A methionine sits on a helix of the Cytophagia glutaredoxin, with a lysine one turn before it and an aspartate one turn after. This greasy side chain between opposite charges marks the site for our nanobody. Every structure and binding outcome here comes from a predictive model, not from measurement.

Target: MQFHPNEMFLLYNPQSSDGKKTKAMALDICSNINEVDSLNEKFGPTYWKEVITMLGVEPMALLDQSHPDFKSKVGSQTYTMTGWLDVIMHNPQLIKNPIAIFNGKAIICHQPADILKLGTPKSASKVLPHLKREE

Starting nanobody: QVQLVESGGGLVQAGGSLRLSCAASGFTITSKFTAWYRQAPGKEREWVAAILRRGNELKYADSVKGRFTISRDNAKNTVYLQMNSLKPEDTAVYYCYVLGDEEYWGQGTQVTVSA

The two are predicted to dock like this:
Amino acid sequence: MQFHPNEMFLLYNPQSSDGKKTKAMALDICSNINEVDSLNEKFGPTYWKEVITMLGVEPMALLDQSHPDFKSKVGSQTYTMTGWLDVIMHNPQLIKNPIAIFNGKAIICHQPADILKLGTPKSASKVLPHLKREE
Amino acid sequence: QVQLVESGGGLVQAGGSLRLSCAASGFTITSKFTAWYRQAPGKEREWVAAILRRGNELKYADSVKGRFTISRDNAKNTVYLQMNSLKPEDTAVYYCYVLGDEEYWGQGTQVTVSA
């Protein structure tokens, strides 16, 4: 599934306090949310590669290195891109969340209010504030 | 002129209370996302509490839930943060934030909680 304009992709844990707060704040930005439970997602490697590309990060940055399973599942090994995608797909508990994509911009949220960085459509489109006399 | 002006900070002993105010001028805050953030020395600015546009729902960071209360007075165009059971860890500069067509930040008010 490709990322649609006017729809926010939101990968989050709906059972967590931070996940619930992030979703509530996301609704303040966009009413059309494609919600994905971070522990029950079934994305293939092409989809994850696209997410990594939009975030502009190395694949390891998607993973929570503080998670109890990180050392046993990832360790200190060096992986190819294909290897990283395999790790990600088989270890959803290690994937940082929430991850949001809206208006061609992607972020990893470290606190619920980070979702606001996807902001108004003007912020996402790089429209300068002094030009706001347009609608 | 658009302004957000915080007040009400100061020095207080642990277990004490403070009430912060943020007065807005040049625009109306009633229908806008409003929030408080704080920044301790050497740390990143972190979100504390918010009033959402939709349904005027209130949200809090876990670290302050049950101790802090955000509220808004439409007639005074002012948002408040009531801070109870203060801890030394709450010491920070507190910032008012409003999201409308643009992001607006106040200049901050210092809160210091002594042991």

Numbering is sequential along each chain, with no antibody scheme applied. The nanobody spans two target patches, the helix bearing Lys21, Met25 and Asp28 and a stretch around Ala113 and Leu116. Each variant adds one mutation to the current lead, initially the starting nanobody, and is compared with it.

First comes Tyr104→Glu, at a CDR3 position with no steady target contact. Computed binding goes down sharply, and the model cannot place the nanobody with confidence. The contacts do not explain this, though the ring may support the nanobody's own loop.

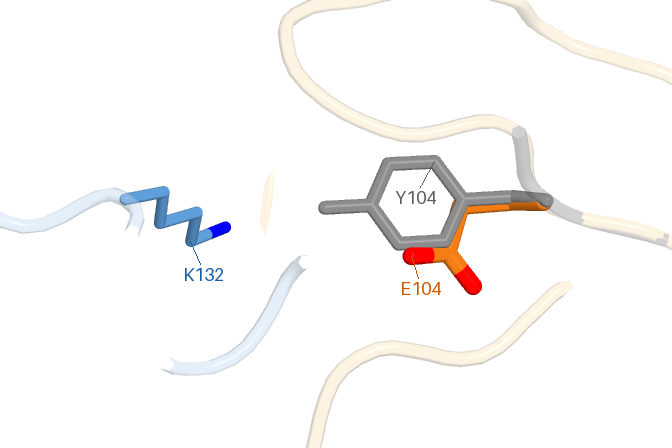
Tyr104→Glu overlaid on the lead's pose near target Lys132, with the old side chain gray, the new one orange and the target blue. The close-ups each come from a single predicted structure, whose polar contacts are dashed; the text goes by what most predictions agree on, which may be fewer bonds.

In CDR1, Phe33→Tyr adds a hydroxyl to a ring that rests on the target's Leu116. The mutation is predicted to be severely damaging. No reliable pose emerges, perhaps because the spot cannot take a longer, more polar side chain.

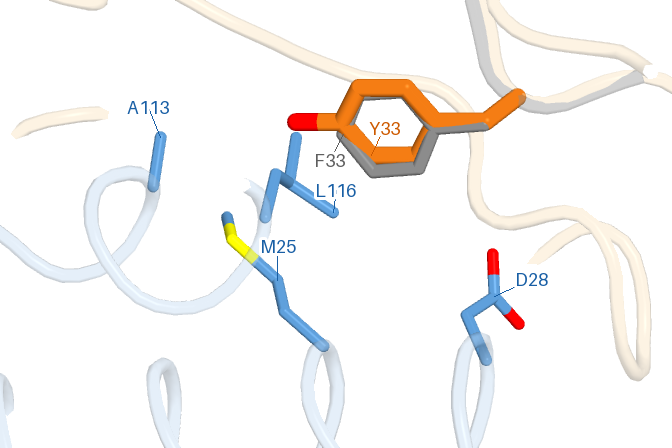
Phe33→Tyr overlaid on the lead's pose, with target Met25, Asp28, Ala113 and Leu116.

Phe33→Pro replaces that same ring on target Leu116 with a much smaller one. It is superior by the score and becomes the current lead. Proline keeps the contact while the pose shifts: framework Tyr37 gains a hydrogen bond to target Asp114, and both Tyr37 and Trp47 meet target Gln111. CDR2 gives up contacts with target Ala24 and Leu27. Less bulk probably lets the framework settle closer.

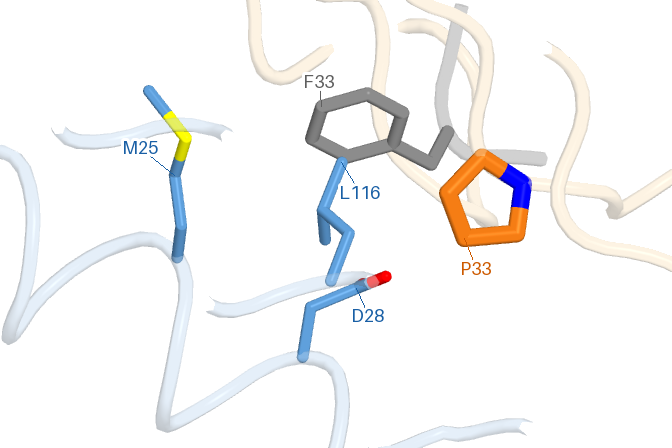
Phe33→Pro with target Met25, Asp28 and Leu116.

Arg53→Lys alters a CDR2 residue that holds the target's Asp28 through packing, hydrogen bonds and a salt bridge. The swap is predicted to be tolerated, with no gain, so arginine stays. In a shifted pose, lysine keeps all but the salt bridge, which therefore seems dispensable.

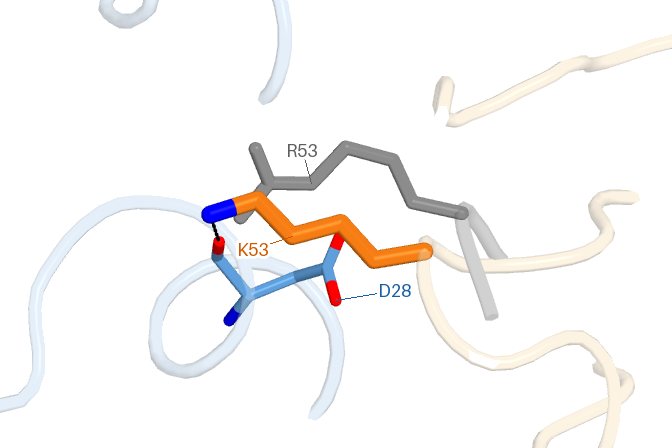
Arg53→Lys with target Asp28.

Glu103→Gln removes the charge from a CDR3 side chain lying against target Lys117. This is expected to reduce affinity greatly. The model finds no convincing pose, and lost attraction to the lysine is a plausible cause.

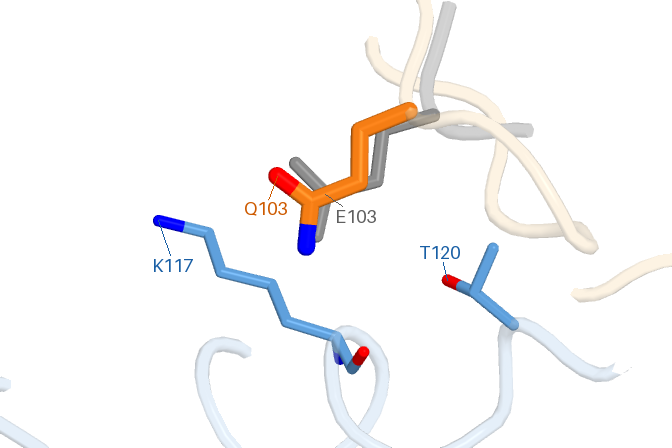
Glu103→Gln overlaid on the lead's pose, with target Lys117 and Thr120.

Next is Lys59→Met in CDR2, where the lysine leans on the target's Met25. Computed binding goes up, and Met59 joins Pro33 in the current lead. The methionine covers target Lys21, Ala24 and Met25, while nanobody Leu99 moves from target Leu116 to Lys117. An uncharged chain likely suits this greasy patch and avoids repelling Lys21.

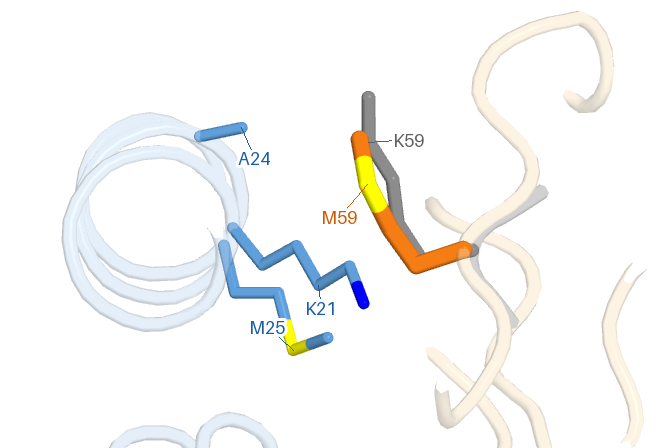
Lys59→Met with target Lys21, Ala24 and Met25.

Leu99→Gly strips away a CDR3 side chain that touches target Lys117 and Gly119. The score is essentially unchanged, and the lead stands. Glycine only grazes target Leu116, while nanobody Tyr37 gains a hydrogen bond to the backbone of target Ala113. Either leucine contributes little or the new bond offsets its loss.

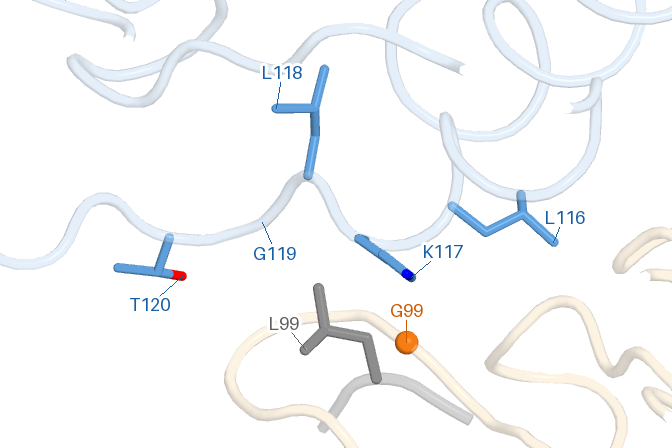
Leu99→Gly with target residues Leu116 through Thr120.

Ala50→Arg puts a long, charged chain where a CDR2 methyl group meets the target's Met25. The variant is far inferior by the score. It has no dependable pose, suggesting that arginine is too large for the space.

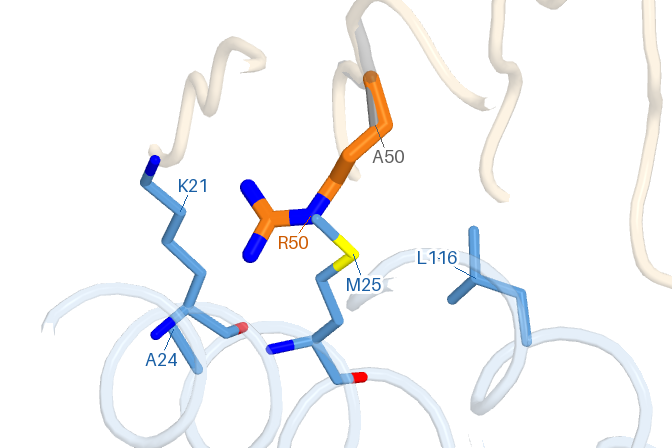
Ala50→Arg overlaid on the lead's pose, with target Lys21, Ala24, Met25 and Leu116.

Arg53→Tyr trades the arginine holding target Asp28 for an aromatic ring. The prediction is that this is damaging. Of that residue's contacts, only its backbone hydrogen bond survives, and nanobody Ala50 and Tyr60 lose their hold on target Met25 and Lys21. Since lysine is tolerated, a flexible, positive chain seems to be what matters.

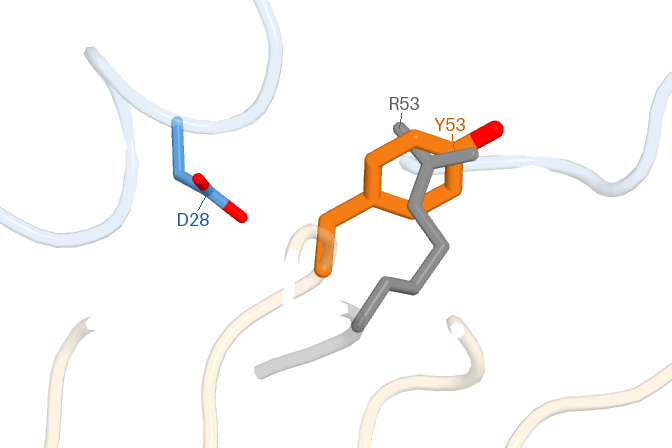
Arg53→Tyr with target Asp28, the old nanobody overlaid on the new pose.

Leu99→Val shortens the side chain lying on target Lys117 and Gly119. The mutation is expected to enhance affinity and is carried into the current lead. Valine contacts target Leu116, Gly119 and Thr120, and nanobody Asp101 now reaches target Pro121. A compact branch may let CDR3 sit closer while still supplying the packing that glycine lacks.

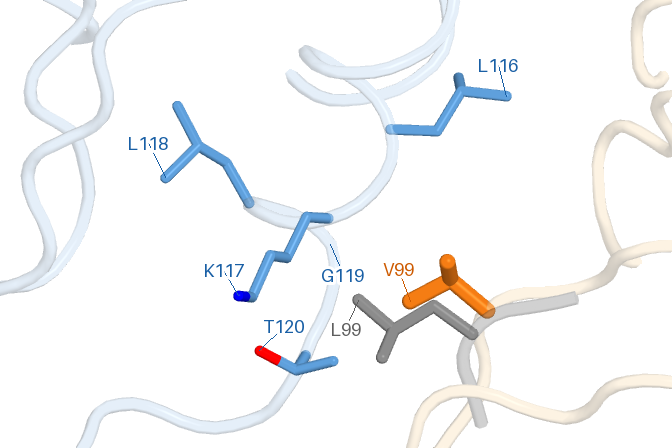
Leu99→Val with target residues Leu116 through Thr120.

Pro33→Phe restores the original residue where proline now touches target Asp28 and Leu116. Computed binding goes down. The pose shifts and CDR2 regains target Ala24 and Leu27, but the framework's contacts with target Asp114 and Gln111 disappear. This mirrors the earlier trade and supports the idea that a small residue seats the framework better.

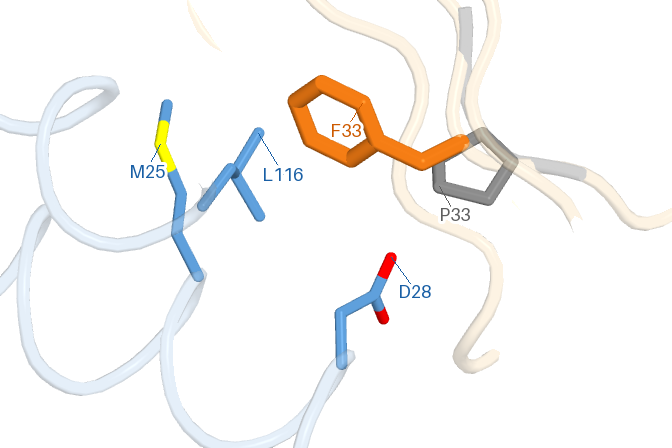
Pro33→Phe with target Met25, Asp28 and Leu116, the old nanobody overlaid on the new pose.

Tyr97→Leu changes a residue at the base of CDR3 that just brushes target Leu116 and Lys117. The predicted effect is neutral, and tyrosine stays. Leucine makes only faint contact with Lys117, so the ring apparently adds little to the interface.

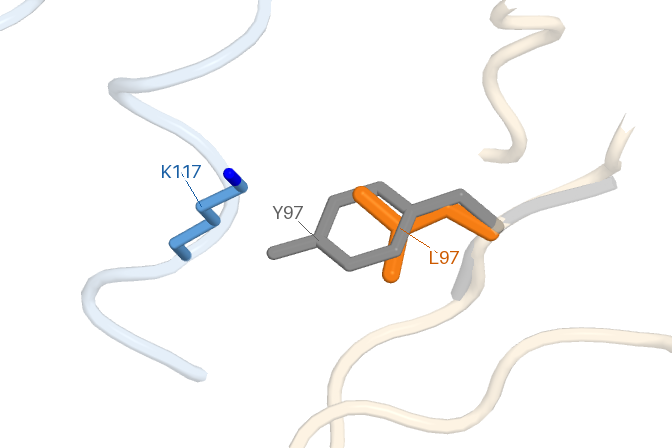
Tyr97→Leu with target Lys117, the old nanobody overlaid on the new pose.

In CDR1, Ala35→Pro replaces a residue in light contact with target Ala113 and Leu116. Computed binding holds level, leaving the lead as it is. Proline sits against Leu116, but nanobody Ala50, Val99 and Asp101 each lose a contact, which may cancel the gain.

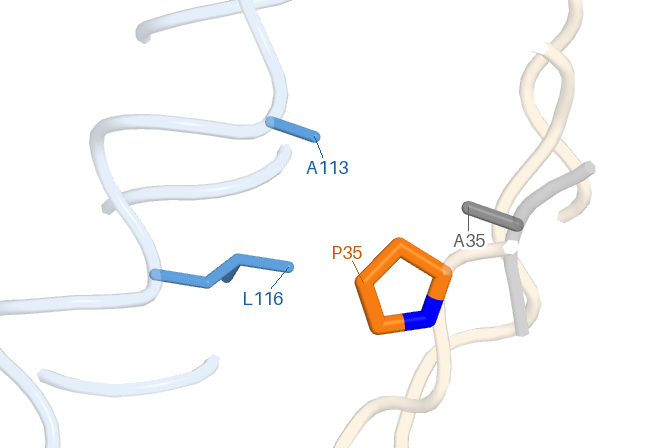
Ala35→Pro with target Ala113 and Leu116.

Ala50→Phe swaps the methyl group on target Met25 for a hydrophobic ring. A large drop in affinity is expected. The ring reaches both Met25 and Leu116 on the target, but nanobody Leu52 loses Met25. With arginine also faring badly, size looks like the common problem.

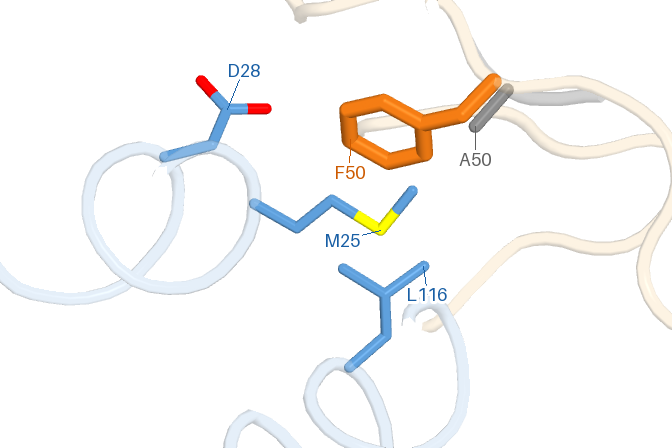
Ala50→Phe with target Met25, Asp28 and Leu116.

Val99→Ile adds one carbon to the side chain on target Leu116, Gly119 and Thr120. By the score, it is inferior to the lead. Isoleucine exchanges Thr120 for Lys117, and nanobody Pro33 loses target Asp28. Like leucine, it may be a little too long to nestle in.

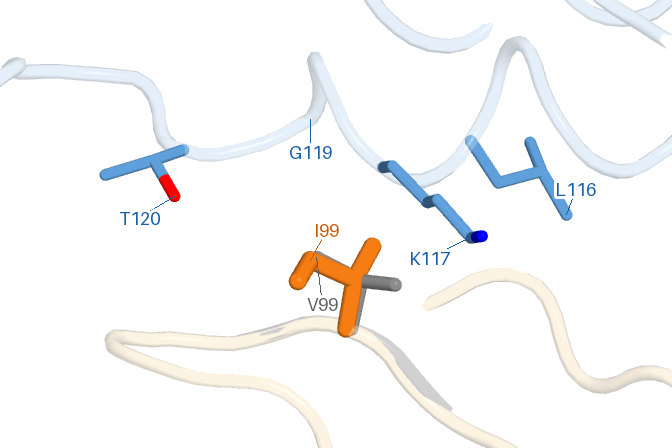
Val99→Ile with target Leu116, Lys117, Gly119 and Thr120.

Leu52→Tyr enlarges a CDR2 residue that lies across the target's Met25 and Asp28. Computed binding goes down steeply. Tyrosine keeps both partners, but nanobody Pro33, Met59 and Asp101 lose target Asp28, Ala24 and Pro121, respectively. The ring may prop the two surfaces apart.

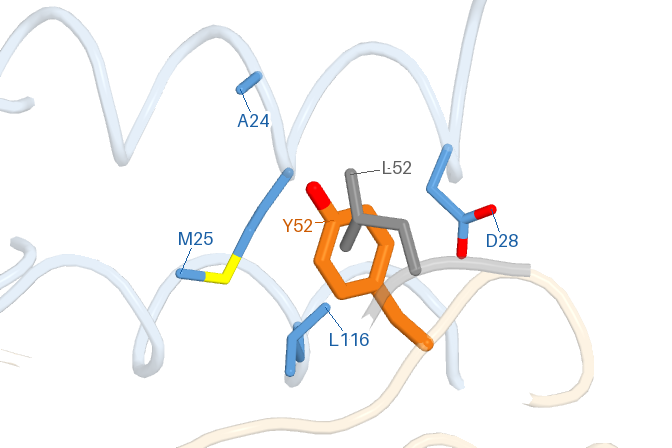
Leu52→Tyr with target Ala24, Met25, Asp28 and Leu116.

Leu52→Phe places a ring without the hydroxyl at the same spot on target Met25 and Asp28. It is predicted to be damaging, though less so than tyrosine. Phenylalanine adds target Ala24, yet nanobody Asp101 again loses target Pro121. Bulk seems costly here, and the hydroxyl probably compounds it.

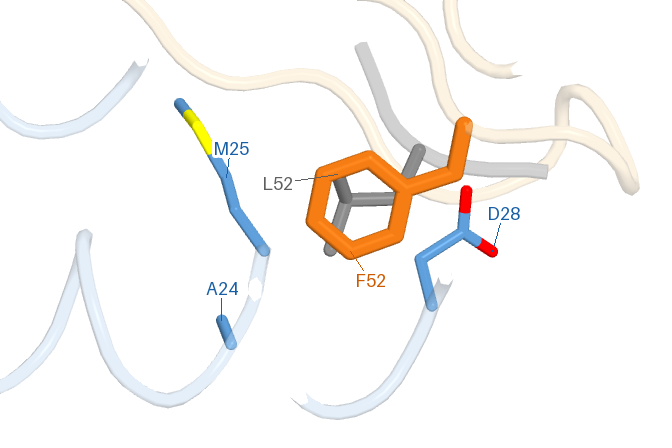
Leu52→Phe with target Ala24, Met25 and Asp28.

The best design overall combines Phe33→Pro, Lys59→Met and Leu99→Val. It is far superior to the start by the score, although its predicted interface is only moderately confident.

Final nanobody: QVQLVESGGGLVQAGGSLRLSCAASGFTITSKPTAWYRQAPGKEREWVAAILRRGNELMYADSVKGRFTISRDNAKNTVYLQMNSLKPEDTAVYYCYVVGDEEYWGQGTQVTVSA

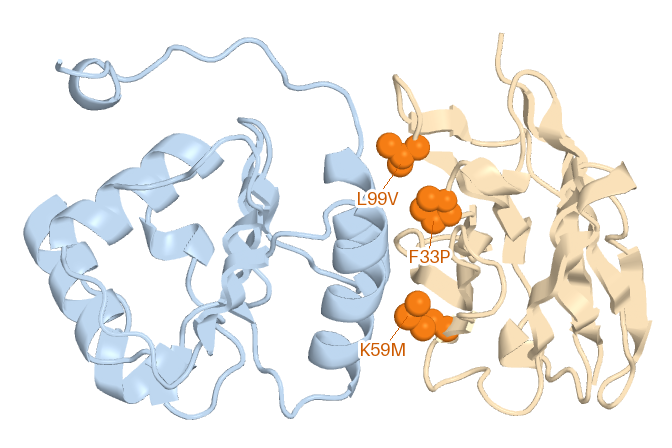
The final complex, with the target pale blue, the nanobody pale orange and the mutated side chains as orange spheres.

For this target, the predictions favor a close fit built from modest, nonpolar side chains. Around target Met25, that means a tiny residue at nanobody position 50, leucine at 52 and methionine at 59. Against target Leu116, it means proline at 33 and valine at 99. The nanobody's Trp47 bridges the two patches and its Tyr37 hydrogen-bonds to target Asp114, though neither is varied here.

The target's charges appear to want opposite partners: arginine or lysine at nanobody position 53 for Asp28, and glutamate at 103, which forms a salt bridge with Lys117 in the final model. The nanobody's Asp62, also untested, pairs with target Lys21. The predictions argue against aromatic rings at nanobody positions 33, 50, 52 and 53, arginine at 50, anything larger than valine at 99, and glutamate at 104. A residue that gains contacts of its own can still cost the design if its neighbors lose theirs.